# Mutating a minibinder against a Nonomuraea helix-turn-helix protein

The target was a helix-turn-helix domain-containing protein from Nonomuraea.

Target sequence: MKSSPKVDGRQQQDDHLPLLLTIPQVAKELGLKSRDAVYDRIRSGQLRAVDVAGPGSTRTLLRVPADSLRDYIRACPEVHNP

Starting binder sequence: MRLLRRLRRKDEDNREMLELLRRFRDDVEKVKGERSKLPFVVQRYSPLLERFSGPSEELKRVFRRSEENGDAYDIGEIRRVAERAVREAERQ

Predicted complex (target, then binder):
Amino acid sequence: MKSSPKVDGRQQQDDHLPLLLTIPQVAKELGLKSRDAVYDRIRSGQLRAVDVAGPGSTRTLLRVPADSLRDYIRACPEVHNP
Amino acid sequence: MRLLRRLRRKDEDNREMLELLRRFRDDVEKVKGERSKLPFVVQRYSPLLERFSGPSEELKRVFRRSEENGDAYDIGEIRRVAERAVREAERQ
Repeated sequence: MKSSPKVDGRQQQDDHLPLLLTIPQVAKELGLKSRDAVYDRIRSGQLRAVDVAGPGSTRTLLRVPADSLRDYIRACPEVHNP
Repeated sequence: MRLLRRLRRKDEDNREMLELLRRFRDDVEKVKGERSKLPFVVQRYSPLLERFSGPSEELKRVFRRSEENGDAYDIGEIRRVAERAVREAERQ
């Protein structure tokens, strides 16, 4: 039984990232040059997106959860012994 | 012959724009109950429409405003503006 959970990922990552990111914010965080690059990653399933507009809305309001961004980075292949 | 080539080139540019606008309108209609697809349709066509003017200008303004509002795309507005753009392009 763990005596105290390690919740301190909270400080570095929570201070740095909003819970939900806009498409331009994702591009900035990943160092991508365009919105197209983010949309490509959502289309391929590498990034998850949610629509936060309500069910009665005629609008689409796409956001990327911060956890999806973290998962994406974790899944990127590491460059080995180039 | 120089004037004829300019008129033919203008007609070709208008035809290209009209085809893109019609394809955009049709792809927007295919979104229907899958609202989350709309931003992907917009992202596909927005760069292709940048080089055209006239009938496409209202649609491009809607794209820019939607982008500035946090990628908030309204399907009813985009459908209506796309239809208007197609009609205007058909009159060219």

All structures and outcomes here are model predictions, and none was measured in an experiment.

## Helix 2 and the binder's loops

The first variant made F40V in the binder's helix 2, where the phenylalanine lay against target Y39, I42, R43 and L62. For this binder, the mutation was predicted to hinder binding severely, and no reliable complex emerged. Valine is hydrophobic too, but probably too short to cover a patch that broad.

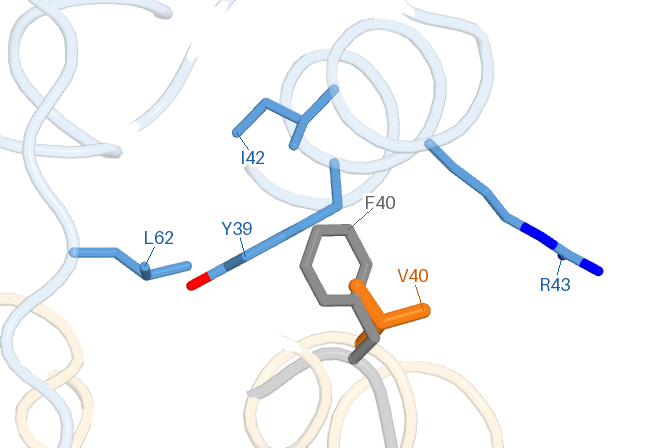
F40V beside target Y39, I42, R43 and L62, with the old side chain in gray, the new one in orange and target residues in blue. Throughout, dashed lines are the polar contacts of just the one model drawn; a bond that most other predictions lack is treated as absent in the text.

K32V changed a binder loop residue that had no lasting contact with the target. In its presence, predicted binding appeared enhanced, and this variant became the template, the best design so far and the base for further mutations. The valine made no steady contact either, although binder I75 now rested against target T58. Any benefit was presumably indirect.

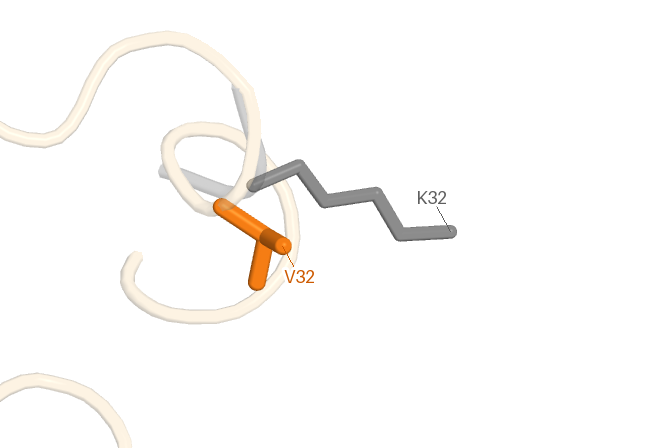
K32V, with no target residue near enough to be drawn.

A72P altered another binder loop, where the alanine only grazed target R59, T60 and L61. Computed against the template, the outcome was strongly negative for binding, with no dependable placement of the binder. Proline restricts the backbone and may have distorted the stretch where binder Y73 and I75 made backbone hydrogen bonds with target T60 and T58.

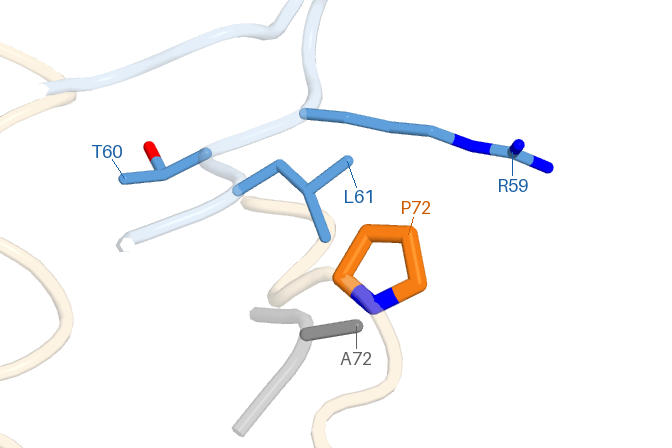
A72P with target R59, T60 and L61.

## Helix 2 and the surface around target Y39

Q43Y replaced a binder glutamine that leaned on target Y39 and hydrogen-bonded to target R43. When it was modeled, the complex was destabilized. The tyrosine touched target R35, D36 and Y39 and hydrogen-bonded to that R35, but the bond to R43 was gone. A flexible amide may suit this polar spot better than a rigid ring.

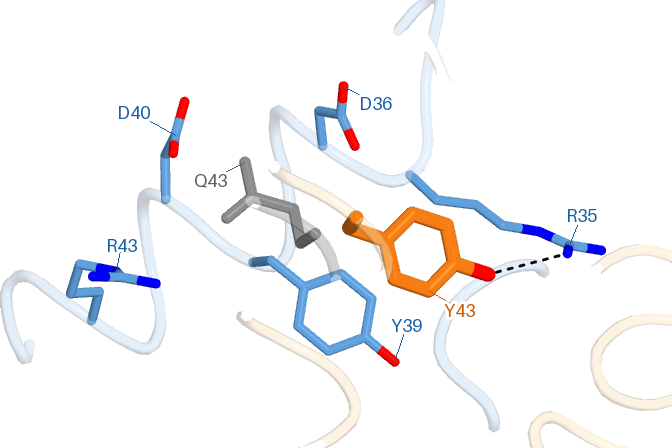
Q43Y among target R35, D36, Y39, D40 and R43.

Next came P39Y, at a binder proline nestled against target Y39, T60 and L62. Under this mutation, predicted affinity went down sharply, and the model could not settle on a bound arrangement. The site likely favors a compact residue over a bulky ring.

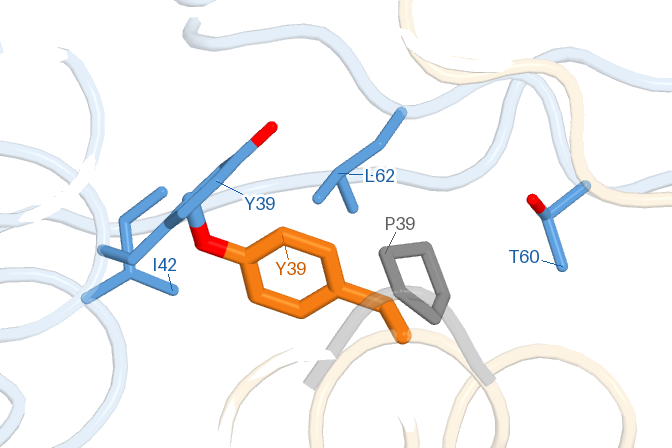
P39Y with target Y39, I42, T60 and L62.

F40G removed the binder side chain that covered target Y39, I42, R43 and L62. Should the binder carry it, its affinity was expected to fall. Again no trustworthy complex formed, consistent with a need for a large side chain here. The contacts did not explain why glycine cost less than valine.

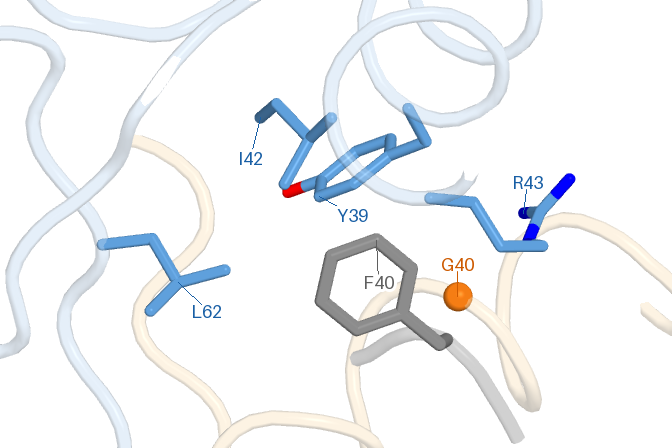
F40G with target Y39, I42, R43 and L62.

One variant combined Q43F and P47H. The binder's glutamine had contacted target Y39 and R43, while its proline just brushed target D36. For this binder, the pair was predicted to hinder binding greatly, leaving its position on the target uncertain. Phenylalanine cannot make glutamine's hydrogen bonds, but the loss could not be assigned to either mutation alone.

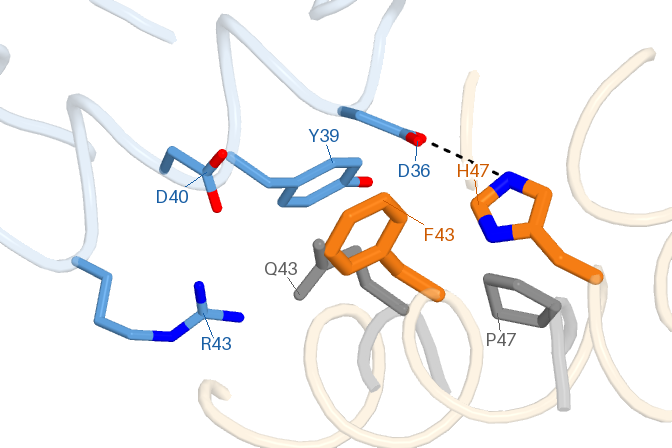
Q43F and P47H near target D36, Y39, D40 and R43.

## Contacts around target T58 and T60

Y73E replaced a binder loop tyrosine that hydrogen-bonded to target R35 and paired backbone to backbone with target T60. With the glutamate present, modeled binding appeared diminished. It kept neither bond and only skimmed target T58. Other contacts shifted too: binder Q43 gained a hydrogen bond to target D36, while binder P39 and D71 came away from target Y39 and I23, respectively. The tyrosine may have held the loop in register.

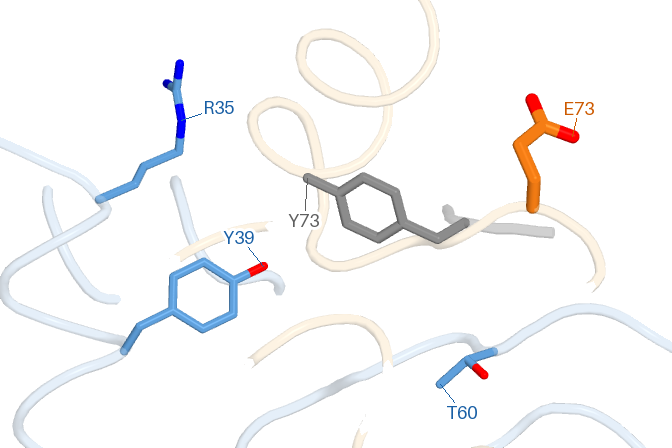
Y73E with target R35, Y39 and T60.

P39L and I75T were tried together. The binder's proline sat against target Y39, T60 and L62, and its isoleucine, in helix 4, touched target T58 and shared a backbone hydrogen bond with it. Relative to the template, the computed outcome was heavily negative for binding, and no credible complex resulted. Crowding by leucine would fit the P39Y result, though the more polar threonine could also have mattered.

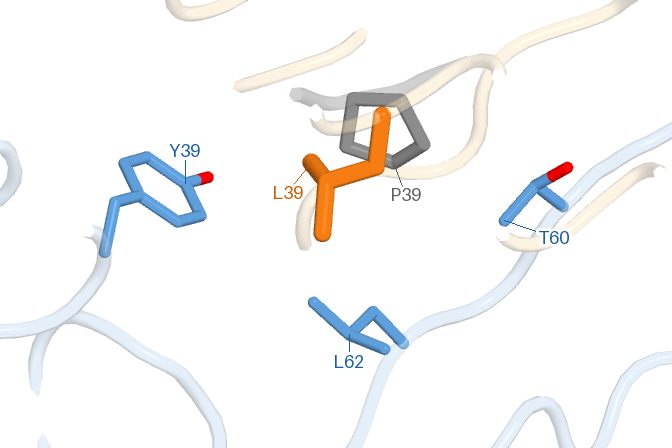
P39L beside target Y39, T60 and L62.

R35L changed a binder helix 2 arginine that lay against the target loop at T58 and hydrogen-bonded to the backbone of S57 and, through its own backbone, to T60. Modeling it destabilized the complex. Leucine kept only the T58 contact, probably because a shorter, nonpolar side chain cannot engage the loop's backbone oxygens.

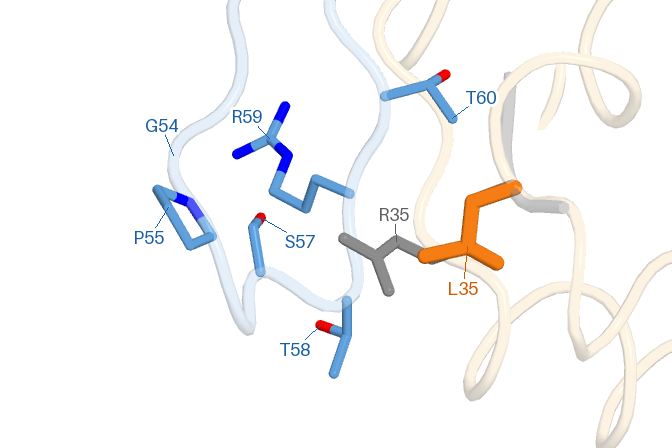
R35L along target G54, P55 and S57 to T60.

## Target D36 and the loop from D51 to R63

The next variant paired S46R with A72L. The binder's serine had no stable target contact, and its alanine scarcely reached target R59, T60 and L61. Under the two mutations, predicted affinity went up, and both entered the template. The new arginine formed a salt bridge with target D36, and the leucine settled against target R59 and L61. Binder D74 also gained a salt bridge to target R59, and the backbone of binder G70 bonded to target R63. Charge pairing and fuller nonpolar contact were both plausible causes, but neither mutation was tested alone.

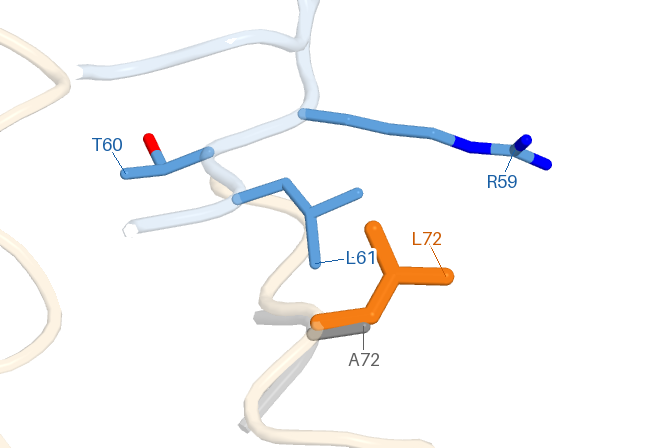
A72L with target R59, T60 and L61.

R35K revisited the binder arginine, which now touched target S57 and T58 and retained its hydrogen bonds to S57 and T60. A binder carrying the lysine was expected to rise in affinity, so this became the template. Lysine formed a salt bridge with target D51, hydrogen-bonded to the backbone of G54 and R59, lay along S57 to R59 and kept the T60 bond. Binder S36 also gained a hydrogen bond to target D51, and binder Q43 one to the backbone of target D36. Unlike leucine, lysine preserved the positive charge, and its smaller tip may have fitted the loop better than arginine's.

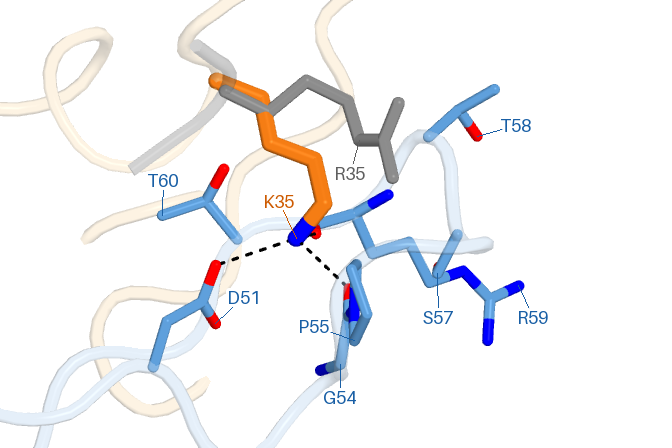
R35K with target D51, G54, P55 and S57 to T60.

Q43S was then combined with I75L. Binder Q43 touched target D36 and Y39 and hydrogen-bonded to D40, R43 and the D36 backbone, while binder I75 held target T58 through packing and a backbone bond. For this binder, the pair was predicted to hinder binding. Serine bonded to target D36 and still touched Y39, but no longer reached D40 or R43. Leucine kept the backbone bond, yet both it and binder D74 lost their packing against target T58. Either loss could have contributed.

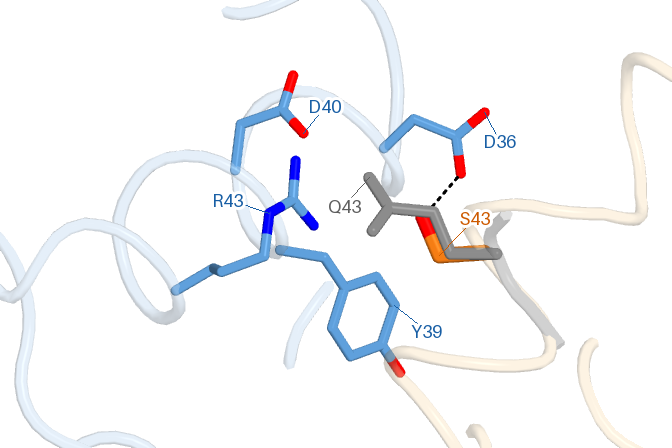
Q43S with target D36, Y39, D40 and R43.

## Target Y39, R35 and T58

P39R put a long, charged side chain where the binder's proline met target Y39, T60 and L62. In its presence, predicted binding appeared weaker. The arginine gained a salt bridge to target D36 and a hydrogen bond to Y39, but left T60 and L62. Binder K35 also lost its bond to target T60, and binder D71 its contact with target I23. The new polar contacts apparently did not make up for proline's snug fit.

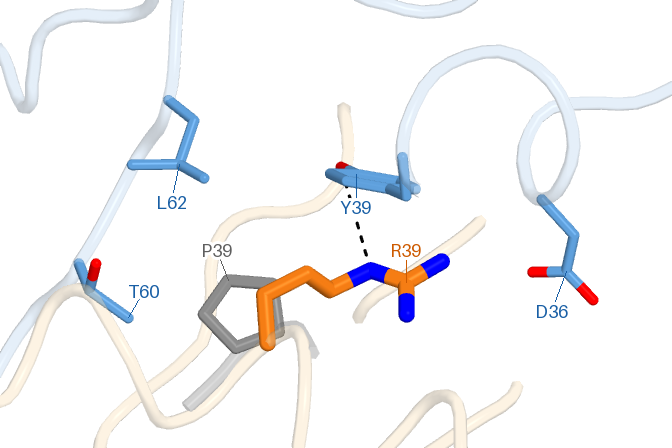
P39R with target D36, Y39, T60 and L62.

E67Q removed the charge from a binder helix 3 residue resting against target R35. Computed against the template, the outcome was essentially flat for binding, and the mutation was not kept. Glutamine preserved the contact and added a backbone hydrogen bond to the same arginine, suggesting that the charge was dispensable.

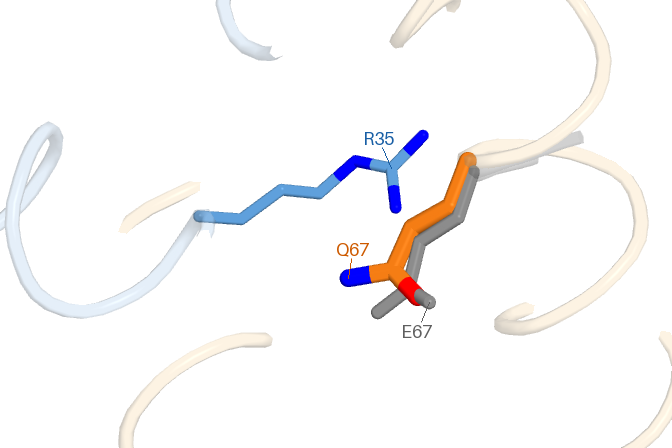
E67Q beside target R35.

Another variant joined E12P with I75L. Binder E12, in helix 1, had no persistent target contact, while binder I75 touched target T58 and bonded to its backbone. When the pair was modeled, the complex was about as stable as before, and the template stayed unchanged. The proline made no steady contact, and leucine again kept the backbone bond while it and binder D74 lost their T58 packing. This pointed to Q43S as the likelier cause of the earlier loss, although neither was tested alone.

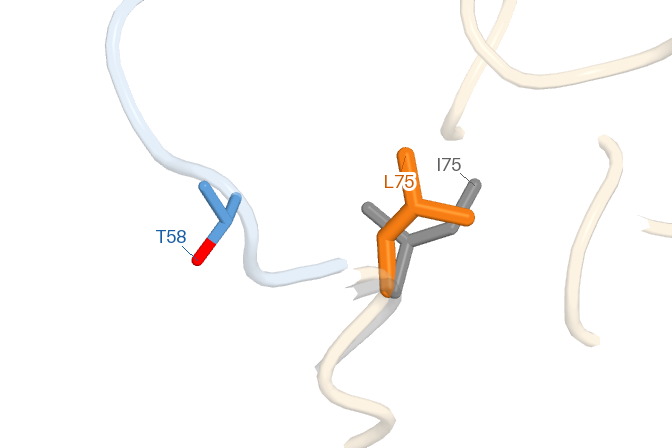
I75L beside target T58.

## The whole interface

The best design carried K32V, R35K, S46R and A72L. It had a confidently modeled interface and was predicted to bind far better than the starting design.

Final binder sequence: MRLLRRLRRKDEDNREMLELLRRFRDDVEKVVGEKSKLPFVVQRYRPLLERFSGPSEELKRVFRRSEENGDLYDIGEIRRVAERAVREAERQ

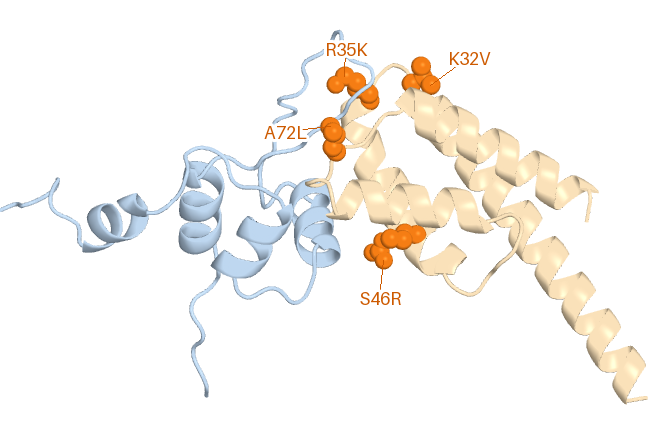
The final complex, with the target in pale blue, the binder in pale orange and side chains that differ from the start as orange spheres.

Against the target patch of Y39, I42, R43, T60 and L62, the predictions favored a compact proline at binder position 39 and a large aromatic ring at 40. Beside them, glutamine at 43 supplied a flexible polar link to target D36, D40 and R43. Along the target loop, they favored a positive charge at binder 35, preferably lysine reaching target D51, and backbone bonds from binder Y73 and I75 to target T60 and T58.

Arginine at binder 46, facing target D36, and leucine at 72, against target R59 and L61, were favored as a pair. Valine at 32 helped without a direct contact, while position 67 tolerated losing its charge.

For the binder, the predictions argued against enlarging residue 39, shrinking 40, placing a ring at 43, making 35 nonpolar, or introducing proline at 72 or glutamate at 73. A new salt bridge or hydrogen bond was not enough when it displaced contacts that already fitted.